# Minibinder variants against anaerobic ribonucleoside-triphosphate reductase activating protein

The target is the bacterial anaerobic ribonucleoside-triphosphate reductase activating protein.

Target sequence: MYYHSLQIVLQEVPGEVSICFSISGCKIRCQGCHSPFLWKEKSGTALTPSLYNDVLNKYKGFATCVLFMGGEWHKNSLINYLELAQKKGYKTCLYTGEDRIDNKILKSLDWVKTGKWIAHLGGLESKTTNQKFIEVKSNKILNHLFLKPIES

Starting binder sequence: NYKSQLRFALRSLDGIRRFLDERYKRVKANPENKENRQILIDVLRQYIKILKEDLKEVGKLSKSSEEFKEKRKRYLKDLEELEKIVDELEGQ

Backbone model:
């Protein structure tokens, strides 16, 4: 599995300071995609177990969550990385363009965002979005955490 | 209502702020660790960026709401405090 971006993000998982790996090779070509080079599976840097472990150790005590943007098409590798993060005391989250994901992946997640980007429906900040941000253990939809204030 | 949802969003950032303040104490207690100092600087800069973006909307609402005038004042104070922390850490 390859990643093109490694960033600390603060808003994508509400209340968490997340290490965000943006995984290359996404097969979902969403209209208005911001990162079309992610469609090449081998673009960017190889996310090896050694490199992944080094990143988790580096941010230990500063980050609280590991977020994967994509990577569910690498099922076994993703599960192994999510489980390692959990063993190191991190929360875990996946952003996917899929509407459904494998239950074995879900077992290793605290949160999942489902749904592809559809420009006229908007993202998690939109009331019309097809996307869902879900707390996996409770199956609660938490999109309200992303909404802009409603004009009154 | 609109004001309740904006308060909720700000409260989520408050949780992150308290987390970062605790990390700042750890970095101060161990100043020889330059890697931890740089990690904290990078995270603080992300938080400052978010506050500046949110301040734009809070600023608009403050024109017609005493509640959001107070929120704007708090945001400006938080930005000032956080930028001082970043400057201090970069000066070490």
């Amino acid at each position: 599995m390859y990643y093109h971006s490694l960033q600390i993000v603060l808003q994508e998982v509400p209340g968490e300071v997340s290490i965000c790996f943006s995984i290359s090779g996404c097969k979902i070509r969403c209209q208005g995609c911001h990162s079309p080079f992610l469609w090449k599976e081998k673009s960017g840097t190889a996310l090896t177990p050694s490199l992944y472990n080094d990143v988790l150790n580096k941010y230990k005590g500063f980050a609280t969550c590991v977020l994967f943007m994509g990577g569910e098409w690498h099922k076994n590798s993703l599960i192994n990385y999510l489980e390692l993060a959990q063993k190191k005391g991190y929360k875990t989250c996946l952003y996917t363009g899929e509407d459904r994901i494998d239950n074995k992946i879900l077992k290793s997640l605290d949160w999942v965002k489902t749904g592809k980007w559809i420009a006229h429906l908007g993202g998690l900040e939109s009331k019309t979005t097809n996307q869902k941000f879900i707390e996996v253990k409770s199956n609660k939809i938490l999109n309200h955490l992303f909404l802009k204030p409603i004009e009154s | 209502n609109y004001k309740s949802q904006l308060r909720f969003a700000l409260r989520s950032l408050d949780g992150i702020r308290r987390f970062l303040d605790e990390r700042y104490k750890r970095v101060k207690a161990n100043p020889e660790n330059k890697e931890n100092r740089q990690i904290l600087i990078d995270v603080l800069r992300q938080y400052i960026k978010i506050l500046k973006e949110d301040l734009k909307e809070v600023g608009k609402l403050s024109k017609s709401s005493e509640e959001f005038k107070e929120k704007r004042k708090r945001y400006l104070k938080d930005l000032e405090e956080l930028e001082k922390i970043v400057d201090e850490l970069e000066g070490q």

All structures and binding outcomes here are computational predictions, and none has been measured.

## The face toward target L10 and F62

The first design is Y2I/I16Y, both in binder helix 1. Y2 has no stable partner, while I16 rests against target L10 and G15. Predicted affinity is much lower than for the start, which remains the working design. The variant cannot be placed reliably on the target. Tyrosine may be too bulky for the space at position 16, but the two mutations are not separated.

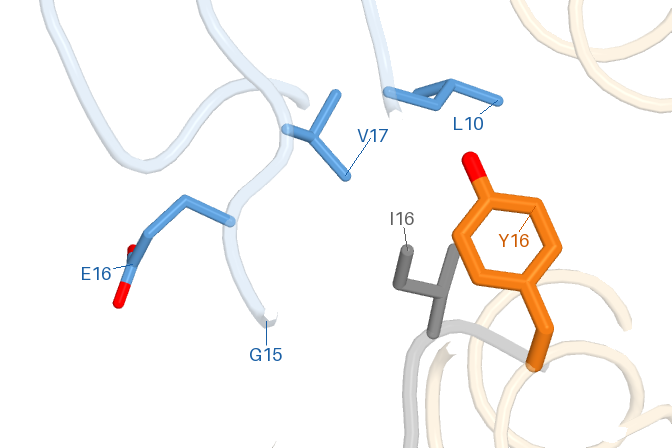
Binder I16Y near target L10, G15, E16 and V17, with the old side chain gray, the new one orange and target residues blue. These views use one predicted model apiece and draw its polar contacts as dashes; the discussion ignores those that don't recur across predictions.

I39E changes a helix 2 isoleucine that lies against target K58, Y59 and F62. This mutation is expected to reduce affinity sharply, and no dependable binding mode remains. The likely cost is burying a carboxylate against two aromatic rings, which the nearby lysine apparently cannot offset.

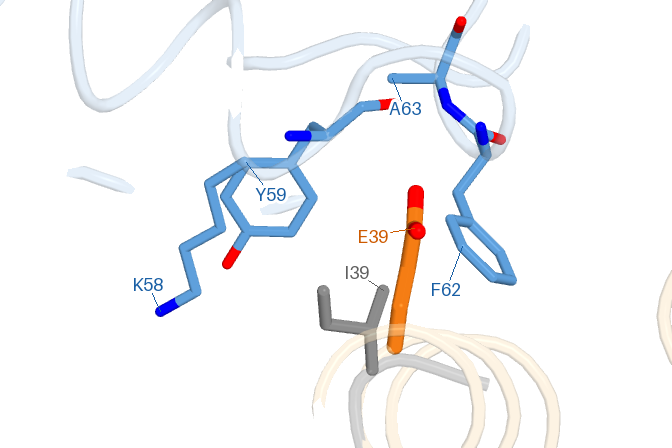
Binder I39E, overlaid on the earlier pose, with target K58, Y59, F62 and A63.

## The periphery

Y2L/E35Q replaces the binder's unengaged Y2 and a helix 2 glutamate that just grazes target K58. Predicted affinity is higher, and this becomes the working design. The binder shifts on the target, yet L2 finds no consistent partner and Q35 still only grazes target K58, so the contacts do not explain the gain.

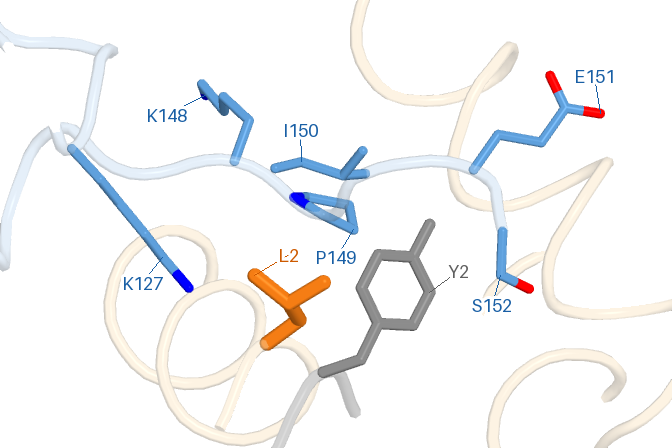
Binder Y2L with target K127 and the stretch from K148 to S152.

L2Y puts tyrosine back in place of that unengaged leucine. The reversion is expected to enhance affinity and is kept, although Y2 again makes no lasting contact. The working design now differs from the start only by E35Q, which therefore accounts for the net gain so far.

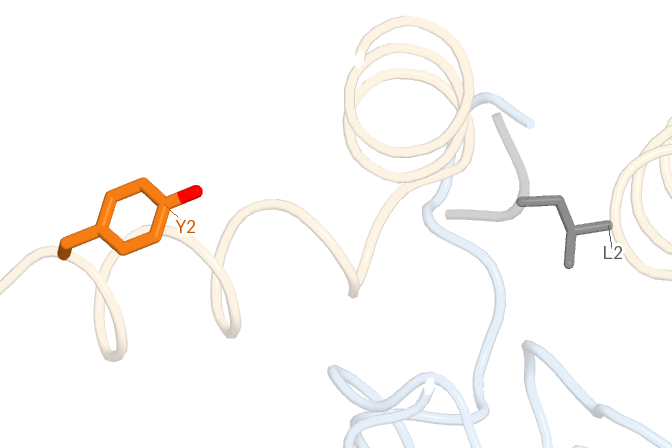
Binder L2Y, with the old binder overlaid on the new pose and no target residue close enough to draw.

In binder helix 3, K71L replaces a lysine with no regular target contact. Predicted affinity falls steeply, and the binder's placement becomes uncertain. No lost contact at this position explains it; perhaps leucine disturbs the way the binder's own helices assemble.

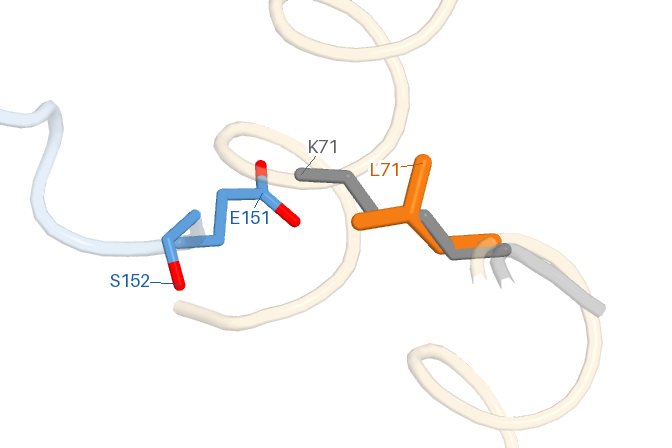
Binder K71L, overlaid on the earlier pose, with target E151 and S152.

D54E/K71Q changes the same lysine and lengthens an aspartate in helix 2, neither of which consistently reaches the target. The pair is expected to reduce affinity. Binder E54 brushes target Q11, and binder S12 gains a hydrogen bond to the backbone of target G15, but neither contact explains a loss. Both designs lacking K71 fare worse, which hints that the lysine matters, though D54E may contribute here.

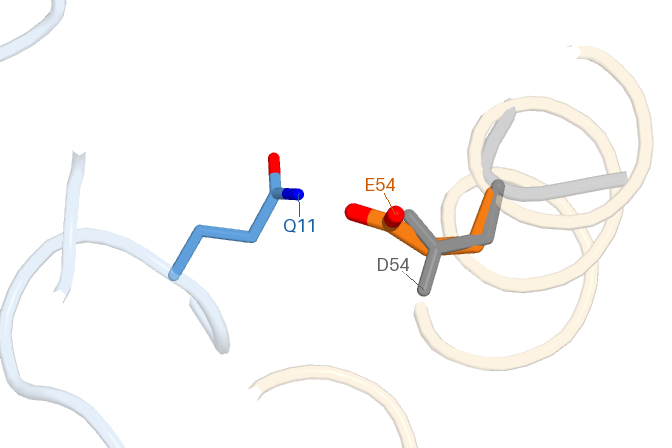
Binder D54E beside target Q11, with the old binder overlaid on the new pose.

## The target loop from L10 to V17

F8A/G15K removes a ring from helix 1 and adds a long basic side chain two turns along. Binder F8 touches target L145 in the starting complex, but in the working design neither it nor binder G15 has a steady partner. Predicted affinity rises, and both mutations are carried forward.

Binder K15 now lies across target G15 and forms a salt bridge with target E16. Binder I16 also reaches that glutamate, while A8 lightly touches target H144 and L145. The charge pair is an attractive explanation, and replacing glycine may also stiffen the helix, but F8A could share the credit.

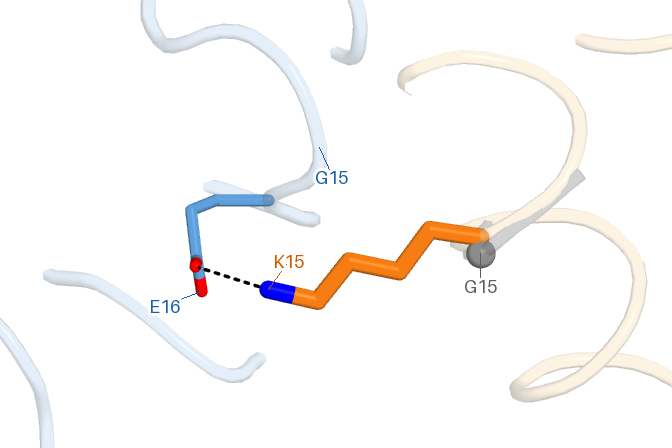
Binder G15K beside target G15 and E16, with the old binder overlaid on the new pose.

Q46M/I50E alters two helix 2 residues that sit against target L10, with I50 also contacting target Q11. A large drop in affinity is predicted. Binder M46 reaches target I8 as well as L10, and E50 keeps the isoleucine's partners while adding a hydrogen bond to target Q11. Target V17 trades its contact with binder F19 for one with I16. The hydrogen bond probably cannot repay the cost of desolvating a charge beside a leucine, although methionine may be unfavorable too.

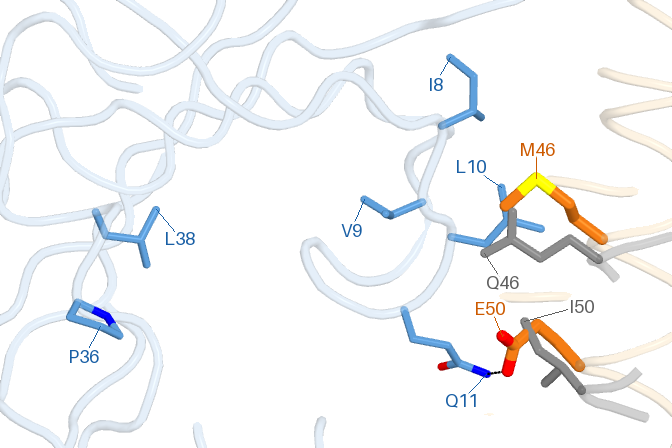
Binder Q46M/I50E with target I8, V9, L10, Q11, P36 and L38.

K15F/E57L swaps two charged binder residues for hydrophobic ones. K15 contacts target G15 and pairs with E16, and E57, in helix 2, leans on target E151. The combination is expected to reduce affinity greatly. F15 still covers target G15, L57 moves to target I150, and binder S12 hydrogen bonds to the target G15 backbone. Losing the salt bridge is a plausible cause, though its effect is not isolated from that of E57L.

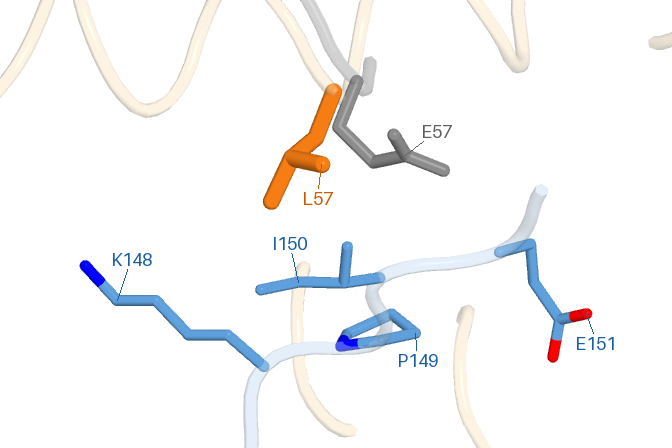
Binder E57L with target K148, P149, I150 and E151.

## Helix 2 and its helix 1 neighbors

Y2R/I39Q changes binder Y2, which by now rests on target L147, and I39, still set against target K58, Y59 and F62. Predicted affinity is far lower, with no trustworthy model of the complex. Together with I39E, this suggests that the aromatic patch needs a nonpolar partner at position 39, although the arginine could add its own penalty.

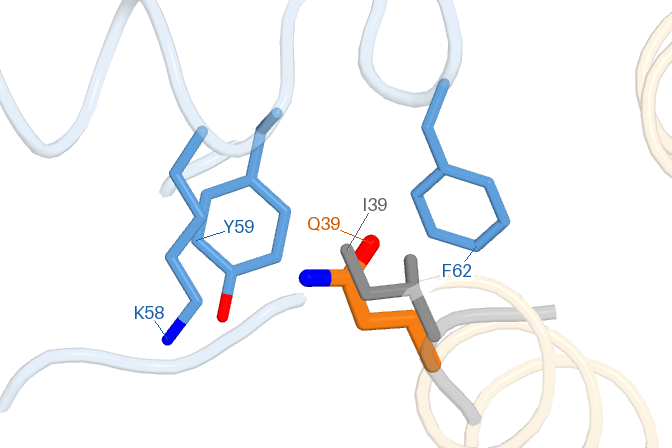
Binder I39Q with target K58, Y59 and F62.

Farther along helix 2 comes V43D/I50H. V43 makes glancing contact with target I8, L10 and V17, and I50 sits on target L10 and Q11. These mutations are expected to reduce affinity severely, and again the binder has no well-defined position. An aspartate facing three aliphatic residues and a polar ring beside target L10 both look like poor matches, and either could be responsible.

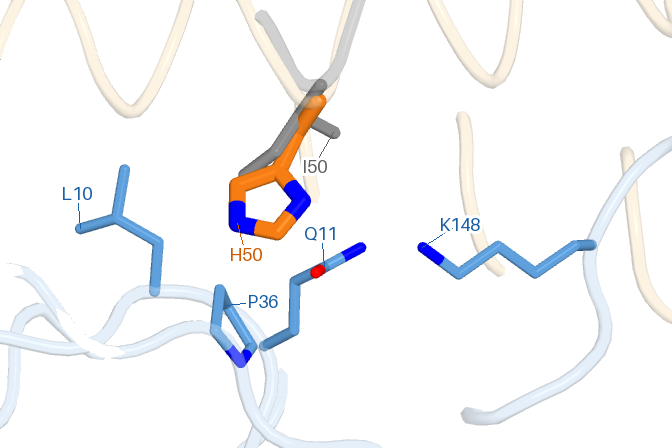
Binder I50H, overlaid on the earlier pose, with target L10, Q11, P36 and K148.

D54V replaces a binder aspartate that now skims target K148. Predicted affinity is higher, so V54 joins the working design. The valine itself only brushes target L147, but helix 1 adjusts: Q5 gains a hydrogen bond to the backbone of target F146, and A8 settles onto target L145, while F19 loses target V17. A small nonpolar residue may let this end of the binder sit closer to the target's hydrophobic L145–L147 stretch. That would also fit the lack of benefit from the design carrying D54E.

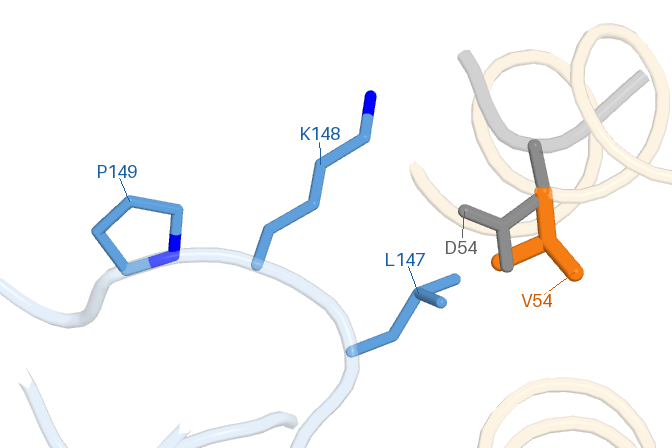
Binder D54V with target L147, K148 and P149.

R23W/Q46F puts an aromatic residue on each contacting helix. Binder R23 lies along target G61 and F62, while Q46 touches target L10 and hydrogen bonds to the backbone of target I8. The result is a much lower predicted affinity.

W23 keeps only target F62, and F46 contacts target L10, S35 and F37 without the hydrogen bond. Binder F19 and V43 gain hydrophobic contacts, but Q5, A8 and A9 lose theirs with target F146, L145 and L147, respectively. One or both rings may tilt the binder and lift the start of helix 1 away.

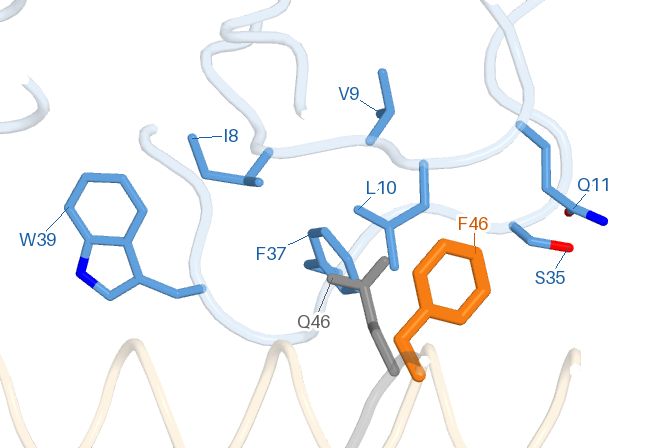
Binder Q46F with target I8 to Q11, S35, F37 and W39.

S12I enlarges a helix 1 serine that sits against target P14. It is expected to reduce affinity. I12 keeps P14 and adds target L145, binder F19 regains target V17, and binder E57 engages target P149 and the I150 backbone. However, binder Q5, A8 and A9 again let go of target L145–L147. The branched side chain probably acts as a wedge, displacing contacts worth more than those it brings.

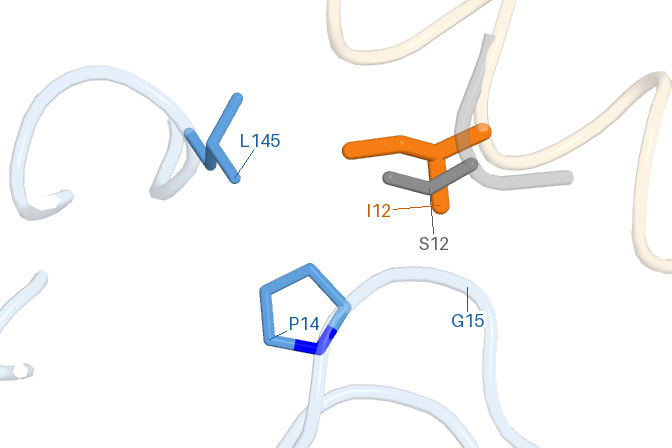
Binder S12I with target P14, G15 and L145.

Q46G removes the binder side chain that touches target L10 and bonds to the target I8 backbone. Predicted affinity is essentially unchanged, and the working design keeps Q46. Glycine retains only a faint contact with L10, so the glutamine's interactions seem to bring little net benefit. The earlier losses with M46 and F46 thus more likely reflect the new side chains or their partner mutations than the absence of glutamine.

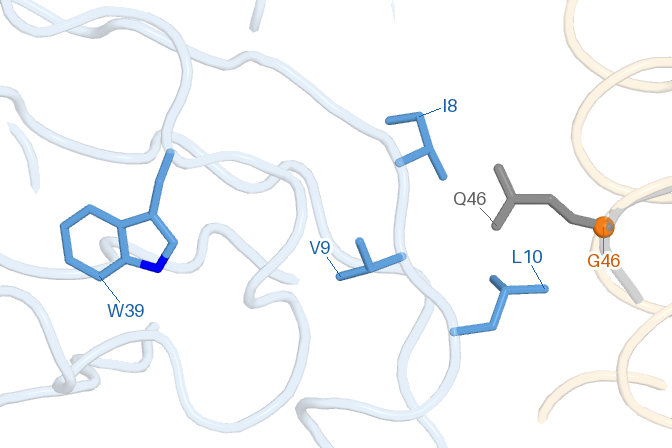
Binder Q46G with target I8, V9, L10 and W39.

## The hollow between target V17 and F62

I39L/V43F changes the shapes of two helix 2 residues while keeping them hydrophobic. I39 contacts target K58, Y59 and F62, and V43 scarcely reaches target I8, L10 and V17. Predicted affinity is lower. F43 presses against target I8, V17, Y59 and F62, while L39 keeps the two aromatics but loses K58. The ring may overfill the hollow, or leucine may fit position 39 less well than isoleucine.

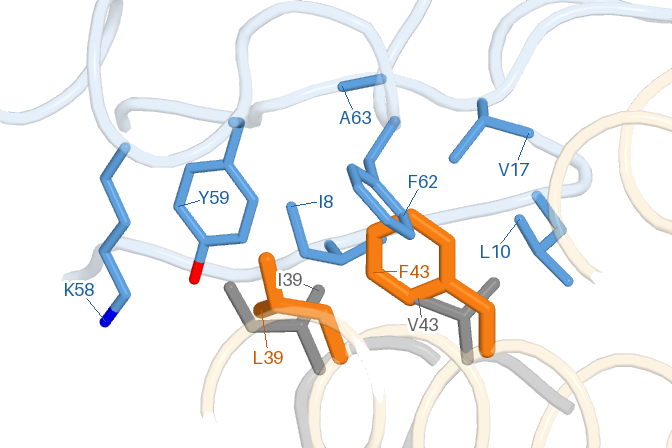
Binder I39L/V43F with target I8, L10, V17, K58, Y59, F62 and A63.

L6V/V43I shortens a helix 1 leucine resting on target L147 and adds one carbon to the loosely fitting V43. The pair is expected to enhance affinity and is kept. I43 now sits firmly against target V17 and F62, V6 retains target L147, and binder Q5 gains a contact with that same leucine. Isoleucine plausibly fills the hollow without crowding it, and the shorter V6 may let helix 1 approach more closely, but their contributions cannot be separated.

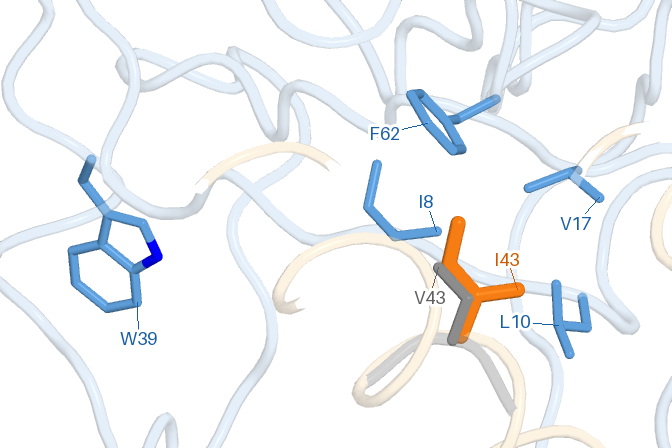
Binder V43I with target I8, L10, V17, W39 and F62.

## The whole interface

The best design of the series carries L6V/F8A/G15K/E35Q/V43I/D54V. Its predicted affinity is much higher than that of the start, and its interface is modelled with confidence.

Final binder sequence: NYKSQVRAALRSLDKIRRFLDERYKRVKANPENKQNRQILIDILRQYIKILKEVLKEVGKLSKSSEEFKEKRKRYLKDLEELEKIVDELEGQ

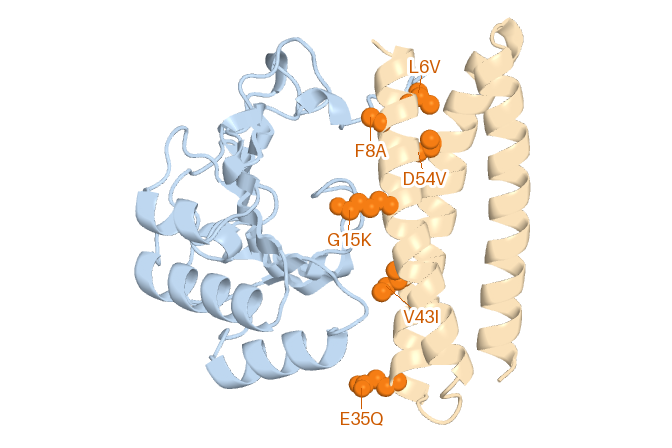
The final complex, with the target pale blue, the binder pale orange and side chains that differ from the start as orange spheres.

The predictions favor an aliphatic ridge on binder helix 2, with I39 against target K58, Y59 and F62, I43 against V17 and F62, and I50 against L10 and Q11. Binder F19, R23, V27 and N36 complete the enclosure of target F62, and binder Y47 helps cover target L10. Q46 contacts the target but appears dispensable, whereas glutamine is preferred to glutamate at binder position 35 for no evident structural reason.

At the target's P14–V17 loop, the favored binder has a small residue at 12, isoleucine at 16 and a lysine at 15 that pairs with target E16. Target L145–L147 is best met by close packing from binder Y2, V6, A8, A9 and V54, with Q5 hydrogen bonding to the backbones of target E125 and F146.

The predictions disfavor designs with charged or polar residues on the helix 2 ridge, extra bulk at binder position 12, or a replacement for K71. Designs with new aromatic rings at 15, 16, 23, 43 or 46 also have lower predicted affinity, though each ring comes with a second mutation. Overall, the models favor modestly sized nonpolar side chains that fill the central patch while leaving the start of helix 1 seated on the target.